# Fitting an antibody to an RNA helicase, one swap at a time

The target is an ATP-dependent RNA helicase from a Gammaproteobacteria bacterium, possibly just one domain of it.

Target sequence: MNRRTATVAQTATTTPDLIRNRVALLIRHYLSTRSPAIAASVVRHIEQLCDHPEFDGDSEERCMYLRLRRHWRWLSIAPTELRSHV

Starting antibody, heavy and light variable chains: VH: QVQLQQPGAELVKPGASVKLSCKASGYTSTSYEIHWVKQRPGRGLEWIGRIVLHSGKTAYNEKFKSKATLTVDKPSSTAYMALSSLTSADSAVYYCARLTSGGSFAFDYWGQGTTLTVSS VL: QAVVTQESALTTSPGETVTLTCRSSTGAVADRYIPNWVQEKPDHLFTGLIGGLGKRVPGVPARFSGSLIGDKAALTITGGQTEDEAIYFCALTYGAQNVFGGGTKLTVL

This is the structural model for those sequences.
């Protein structure tokens, strides 16, 4: 196995698909931690995706991520008791 | 540098069909869309629909689903809107606009508009 | 289908701050919609101002900003200029659908 190729692919967040995956993983991590820092990271990665020069999403996917960013921005600044309420 | 070229005017008879063109030049991405917008005096702008350039995927305003058909010719980078069963209510200026990728997701470039006149 | 409502006309003076609003008949903009702002100048000269990410289109002056205020989208021009006299449209995006407002004619005297 080419260890360098696999390692580079695992540590890079340079493609839209990798960023999509990272957003999903961060959201899942938030559900177990309820950390505002994780919520802020979700926002930052959505912005990375939407600003990406190779972003291939159509307007429907773009709209979904922009609405998702709005929700997660609120979670990044909301009081702890509101974030823990499910 | 991005330009959307539309013919200035079209004159057609009621009941006919017309195919309006929007030729894009200067683009560098395959992820943008061409949107079509109708403007009548005093009525603001009405969104008709959009087509994704690289895939041909479409979406329509329900009001225009039976009126408009959007297509694209990828080799010439030309988007088309066919309007069928024309009536005087279809007389308007029709714009194409680009919704672009990148940080803005804006209608950043607009064609000059085609003035469609439906007259006996 | 939603009806998107904007002020029909507003008047301002050079150097003043003015805020244009955009509302949907089907609920708060923040709950459902992504706003876009477009400027129309004479002879059908349309240009984008603020896109769906909330950023200015490159080349748009820094005096233009977009925000969400209450149940509306807002376009604020901080220190308006005489060349800002134009018609301003908002578009509200939901999924693949878009609805334009009727436009606000801004007069700068």
């Amino acid at each position: 196995m080419n260890r360098r190729t696999a390692t580079v692919a695992q540590t890079a967040t340079t493609t839209p698909d990798l960023i999509r995956n990272r957003v999903a993983l961060l959201i899942r991590h938030y559900l177990s931690t309820r950390s505002p820092a994780i919520a802020a990271s979700v926002v930052r990665h959505i912005e990375q995706l939407c600003d990406h020069p190779e972003f291939d999403g159509d307007s429907e996917e773009r709209c979904m991520y922009l609405r998702l960013r709005r929700h997660w921005r609120w979670l990044s600044i909301a009081p702890t008791e509101l974030r823990s309420h499910v | 540098q991005v330009q959307l070229q539309q013919p200035g005017a079209e004159l057609v008879k009621p009941g006919a069909s017309v195919k309006l063109s929007c030729k894009a030049s200067g683009y560098t991405s395959t992820s943008y869309e061409i949107h079509w917008v109708k403007q009548r005096p005093g009525r603001g702008l009405e969104w008709i629909g959009r087509i994704v350039l690289h895939s041909g995927k479409t979406a329509y305003n329900e009001k225009f689903k039976s009126k408009a058909t959007l297509t694209v010719d990828k080799p010439s980078s030309t988007a088309y809107m066919a309007l069928s069963s024309l009536t005087s209510a279809d007389s308007a200026v029709y714009y194409c606009a680009r919704l672009t990728s990148g940080g803005s997701f804006a209608f950043d470039y607009w064609g000059q508009g085609t003035t469609l006149t439906v007259s006996s | 289908q939603a009806v998107v409502t904007q002020e029909s006309a507003l008047t301002t003076s050079p150097g003043e701050t003015v805020t244009l609003t955009c509302r949907s008949s089907t609920g708060a903009v923040a709950d459902r919609y992504i706003p876009n702002w477009v400027q129309e100048k004479p002879d059908h000269l349309f240009t984008g101002l603020i896109g769906g990410l909330g950023k200015r289109v490159p080349g748009v002056p820094a005096r233009f900003s977009g925000s969400l205020i209450g149940d509306k989208a807002a376009l604020t021009i901080t220190g308006g200029q005489t060349e800002d006299e134009a018609i301003y449209f908002c578009a509200l995006t939901y999924g693949a659908q878009n609805v334009f407002g009727g436009g606000t004619k801004l007069t700068v005297l």

Every structure and every verdict on binding here was computed by structure prediction, and none was measured in a lab.

Step one was made on the starting antibody, the first baseline; each later step was made on the best design so far. Residues are numbered straight along each chain as shown. The swap was T to F at position 93 of the light chain, in the third CDR loop. T93 sat against C63 of the target. As a result of T to F at position 93, affinity toward the target was predicted to be gained, and the variant became the baseline. Oddly, F93 only grazed C63, so the contacts do not explain the gain.

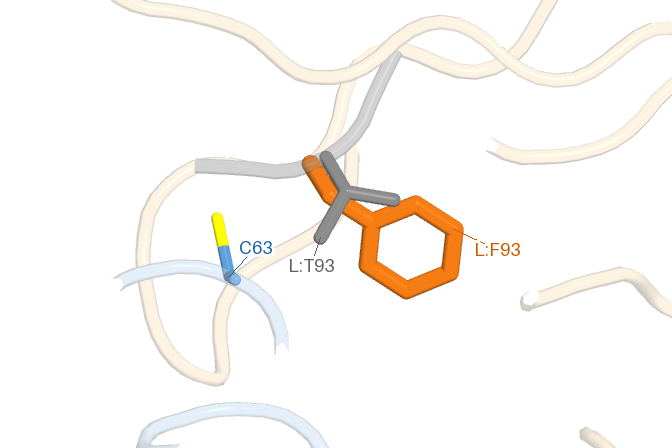
Light chain T to F at position 93, with the old side chain in gray, the new one in orange and target residue C63 in blue. Each close-up shows one of several predicted models, with close polar atoms joined by dashes; the text goes by what most predictions agree on, which may be fewer bonds.

Step two was A to Q at position 30 of the light chain, in the first CDR loop. A30 made a hydrogen bond to target R70 through its backbone. It was binding to the target that was assessed for the A30Q variant, and the variant was predicted to bind less strongly than the baseline, which stayed as it was. The Q30 side chain lay against R70, but the backbone bond was gone. Light D31 gained a salt bridge with target R69, while light I34 and L53 both lost their contact with target L66. The longer, polar side chain probably disturbed a loop that had suited a small residue.

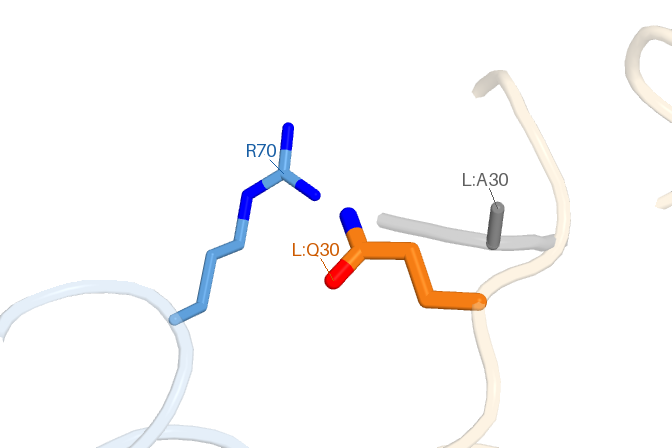
Light chain A to Q at position 30, drawn with target residue R70.

Step three combined three swaps: F to Y at position 105 of the heavy chain, R to S at position 32 of the light chain and G to R at position 95 of the light chain. Heavy F105 lay against target S59, R62 and L66. Light R32 made a backbone hydrogen bond to target R67, and light G95 sat at the edge of S59, E60 and C63. The triple variant bound the target about equally, probably, so the baseline was kept. Y105 gained a hydrogen bond to S59 but lost L66. S32 touched L66 instead of bonding to R67, and R95 settled on nothing. Y's added hydroxyl makes it more polar than F, which may be why it traded a greasy contact for a polar one; the separate effects of the three swaps cannot be told apart.

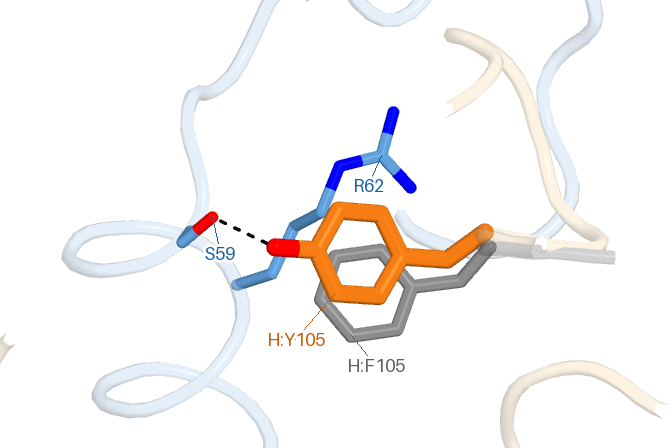
Heavy chain F to Y at position 105, drawn with target residues S59 and R62.

Step four was E to H at position 33 of the heavy chain, in the first CDR loop. E33 lay against target S59 and made two hydrogen bonds with its side chain, one to the side chain of S59 and one to its backbone. Predicted binding of the antibody after E to H was far worse than that of the baseline, which stayed. The model could not place the variant on the target with any confidence, so there are no new contacts to read. H lacks the full negative charge of E, and the paired bonds to S59 may have depended on it.

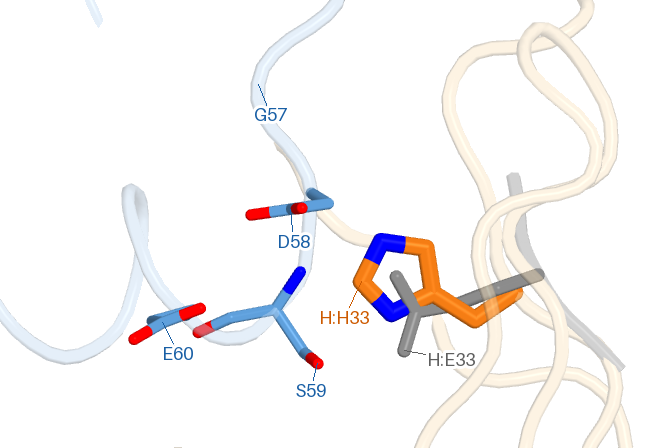
Heavy chain E to H at position 33, drawn with target residues G57, D58, S59 and E60.

Step five again joined three swaps: R to D at position 50 and F to Q at position 105 of the heavy chain, and Y to Q at position 33 of the light chain. Heavy R50 held a salt bridge with target D58 and a hydrogen bond to S59. Heavy F105 covered S59, R62 and L66, and light Y33 made a backbone hydrogen bond to R70. If you make these three swaps in this antibody, predicted binding to the target goes down, and a long way. The baseline was unchanged, and no reliable docking came out of the model. D50 would set a negative charge near the negative D58, a likely source of repulsion, though the blame cannot be divided among the three.

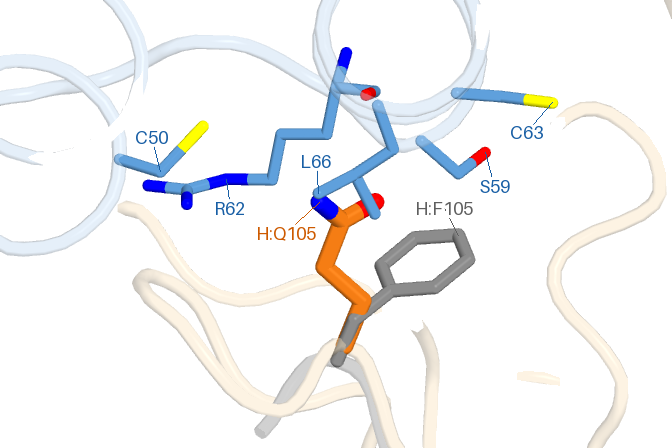
Heavy chain F to Q at position 105, drawn with target residues C50, S59, R62, C63 and L66.

Step six changed S to D at position 31 and G to Q at position 103 of the heavy chain, along with F to P at position 93 of the light chain. All three old residues had only light contact: S31 with target D56, G103 with C50 and D51, and F93 with C63. As a result of these swaps, affinity toward the target was predicted to be lost, by a large margin, and the baseline stood. The variant's position on the target was too uncertain to interpret. An acid at position 31 would face the acid D56, which may have hurt, but any of the three could be responsible.

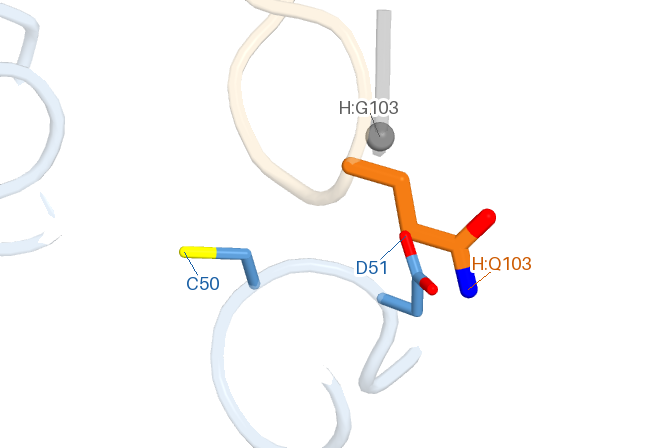
Heavy chain G to Q at position 103, drawn with target residues C50 and D51.

Step seven was E to N at position 33 of the heavy chain, the residue with two side-chain hydrogen bonds to target S59. It was binding to the target that was assessed for the E33N variant, and the variant was predicted to bind far less strongly than the baseline, which was retained. Again the model offered no trustworthy placement. N is polar and can form hydrogen bonds, but it has no charge, so the negative charge of E is the likelier thing missed.

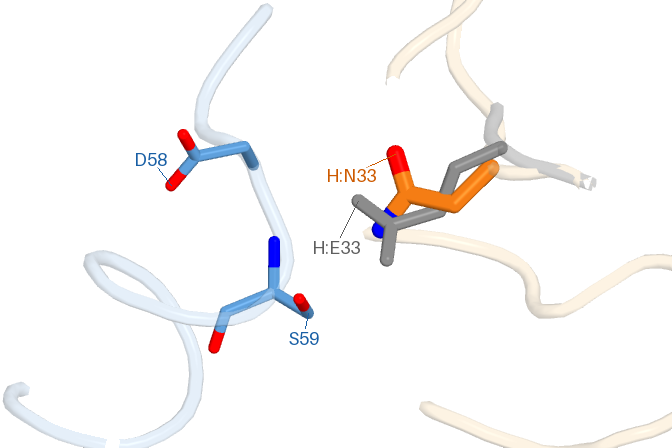
Heavy chain E to N at position 33, drawn with target residues D58 and S59.

Step eight put E to N at position 33 of the heavy chain together with G to K at position 103 of the heavy chain and Y to W at position 33 of the light chain. The old residues were E33, bonded to target S59; G103, lightly touching C50 and D51; and light Y33, with its backbone bond to R70. The triple variant bound the target far worse, probably, and the baseline did not move. No dependable pose emerged. Since E to N alone had been predicted to do similar harm, this step says little about K103 or W33.

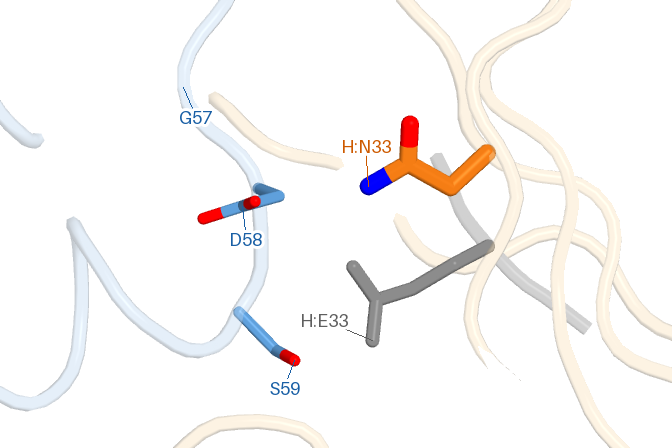
Heavy chain E to N at position 33, drawn with target residues G57, D58 and S59.

Step nine was Y to D at position 33 of the light chain, whose backbone bonded to target R70. Predicted binding of the antibody after Y to D was far worse than that of the baseline, which remained in place. The model lost its confidence in where the antibody sits. An acid near R67 and R70 might have looked favorable on charge alone, so the contacts do not explain the result; losing the large aromatic ring may matter more.

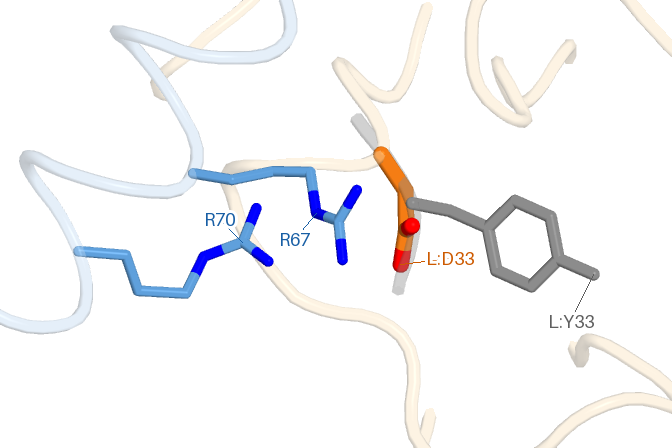
Light chain Y to D at position 33, drawn with target residues R67 and R70.

Step ten was A to I at position 30 of the light chain, where A30 made its backbone hydrogen bond to target R70. If you make A to I in this antibody, predicted binding to the target goes down sharply. The baseline was kept, and the variant could not be docked with confidence. I is greasy where Q is polar, yet both were predicted to be worse than A, so size is the probable common problem.

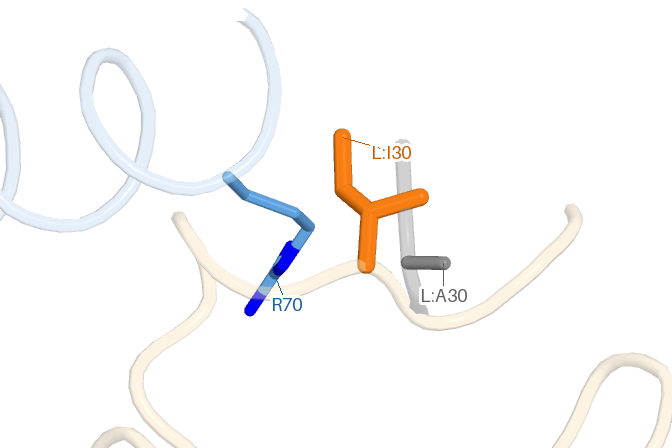
Light chain A to I at position 30, drawn with target residue R70.

Step eleven was L to D at position 53 of the light chain, in the second CDR loop. L53 rested against target L66 and R69. As a result of L to D at position 53, affinity toward the target was predicted to be gained, and this variant became the new baseline. D53 made a backbone hydrogen bond to R69, and light A96 came to rest against target E60. A negative side chain probably also suits the neighborhood of the positive R69 better than a greasy one.

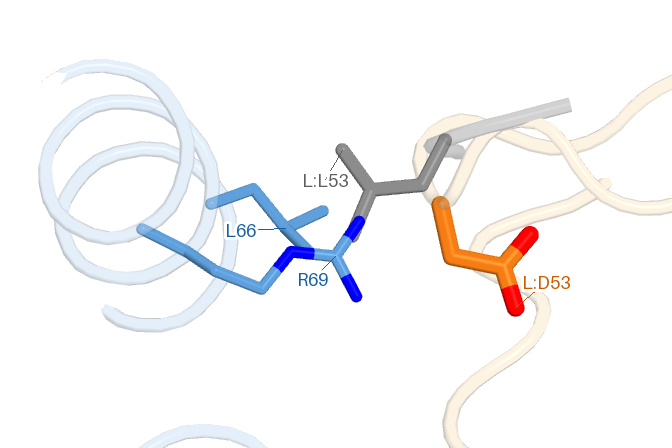
Light chain L to D at position 53, drawn with target residues L66 and R69.

Step twelve combined Y to H at position 32 of the heavy chain, P to V at position 35 of the light chain and D to L at position 53 of the light chain. Heavy Y32 had no lasting contact with the target, light P35 brushed R70, and light D53 held its backbone bond to R69. It was binding to the target that was assessed for this triple variant, and the variant was predicted to bind less strongly than the baseline, which stayed. L53 went back to lying against L66 and R69, while H32 and V35 touched nothing steadily. Losing the acid near R69 may have contributed, in keeping with step eleven, but the other two swaps cannot be cleared.

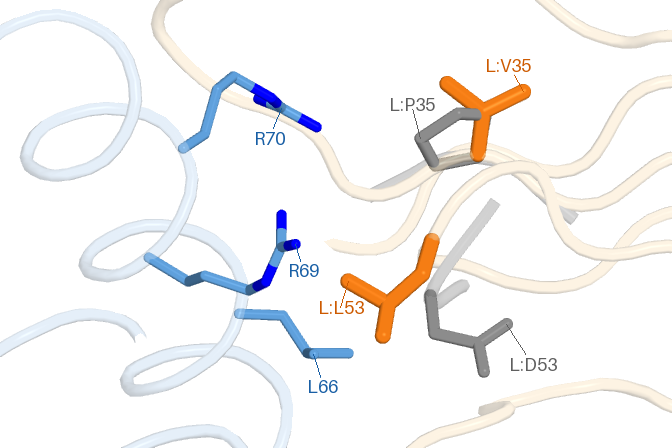
Light chain D to L at position 53 and P to V at position 35, drawn with target residues L66, R69 and R70.

Step thirteen made three swaps in the heavy chain: S to N at position 55, S to N at position 101 and F to L at position 105. S55 had no steady contact, S101 made a backbone hydrogen bond to target R62, and F105 covered S59, R62 and L66. The triple variant bound the target better, probably, and it became the baseline. L105 kept all three of its neighbors and added C63. N101 merely skimmed R62, but heavy T100 now bonded to R62 through its backbone, L99 lay against R62, and the backbone of G103 paired with that of C50. Light D53 lost its bond to R69. L is greasy like F but smaller, and may have let the loop settle closer, though the gain belongs to the three together.

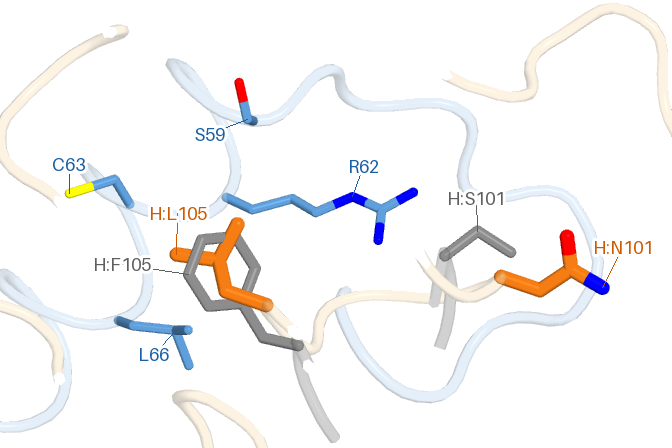
Heavy chain F to L at position 105 and S to N at position 101, drawn with target residues S59, R62, C63 and L66.

Step fourteen was L to W at position 99 of the heavy chain, in the third CDR loop. L99 lay against target S59 and R62. Predicted binding of the antibody after L to W was far worse than that of the baseline, which was kept. W99 made a hydrogen bond to S59 but no longer covered R62, and the backbone bonds from heavy T100 and S104 to R62 disappeared. W is much bulkier than L, and probably pushed the loop out of place.

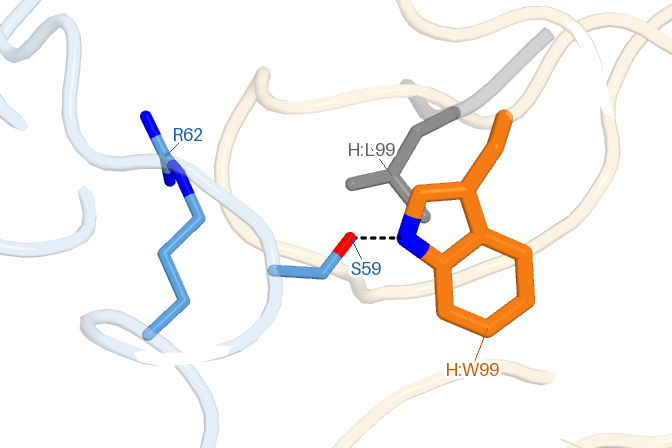
Heavy chain L to W at position 99, drawn with target residues S59 and R62.

Step fifteen was G to A at position 103 of the heavy chain, where the backbone of G103 bonded to that of target C50. If you make G to A in this antibody, predicted binding to the target goes down, and so the baseline held. A103 had no steady contact. L99 came away from R62, and T100 and S104 lost their backbone bonds to it, while N101 gained one. Even one added methyl group may be too much here.

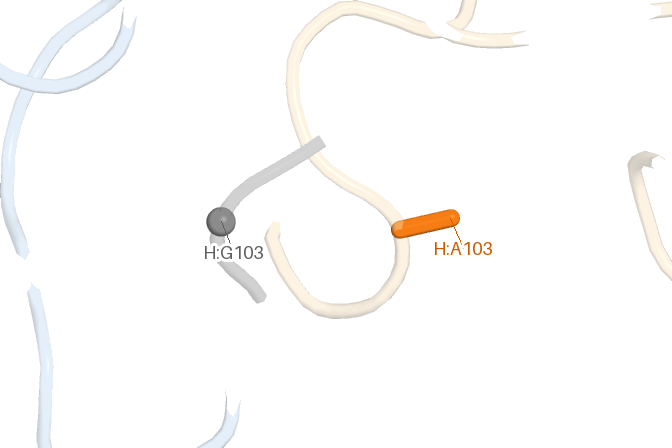
Heavy chain G to A at position 103, with no target residue close enough to be drawn.

The best design overall was therefore the one from step thirteen, predicted to bind far better than the starting antibody. It carries F93 and D53 in the light chain, and N55, N101 and L105 in the heavy chain.

Final antibody, heavy and light variable chains: VH: QVQLQQPGAELVKPGASVKLSCKASGYTSTSYEIHWVKQRPGRGLEWIGRIVLHNGKTAYNEKFKSKATLTVDKPSSTAYMALSSLTSADSAVYYCARLTNGGSLAFDYWGQGTTLTVSS VL: QAVVTQESALTTSPGETVTLTCRSSTGAVADRYIPNWVQEKPDHLFTGLIGGDGKRVPGVPARFSGSLIGDKAALTITGGQTEDEAIYFCALFYGAQNVFGGGTKLTVL

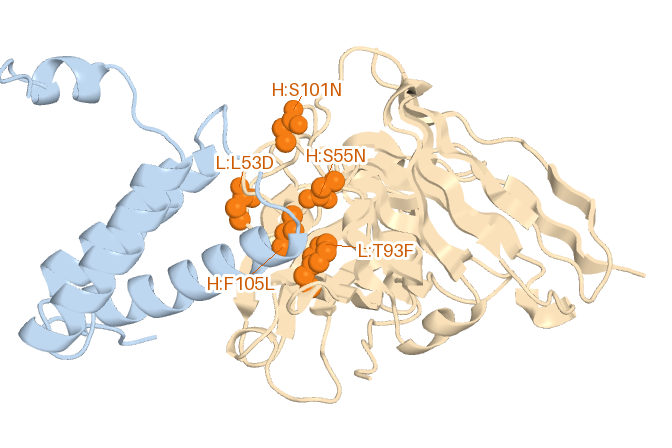
The whole final complex, with the target in pale blue, the antibody in pale orange and the side chains that differ from the start as orange spheres.

What the predictions favor is an antibody that meets this target's mix of acids, arginines and greasy patches in kind. In the heavy chain, keep E at position 33 for S59: H and N were each predicted to be far worse on their own. Positive side chains at R50 and K57 suit the acids D58 and E60; an acid at position 50 looks risky, though it was tried only in company. Position 105 seems to want a greasy side chain over R62, C63 and L66. L came with the gain and Y with no change, while Q came with a large loss, always alongside other swaps. The loop around it needs a modest L at position 99, not W, and G at position 103, where even A was predicted to cost binding.

In the light chain, position 30 should stay small, since both Q and I were predicted to be worse. Keep Y at position 33: D alone was predicted to be far worse, while Q and W were never tested by themselves. D at position 53 is favored over L near R69, even though its bond there was absent from the final design. F at position 93 is favored over T for reasons the contacts do not show. K55 answers the acid D51, and I34 gives C63 and L66 a greasy partner; neither was varied, so their value is read from the contacts alone. Above all, avoid bulk where the loops fit closely, and avoid placing acids against D56 and D58 without a specific bond to pay for them, as E33 appears to have with S59.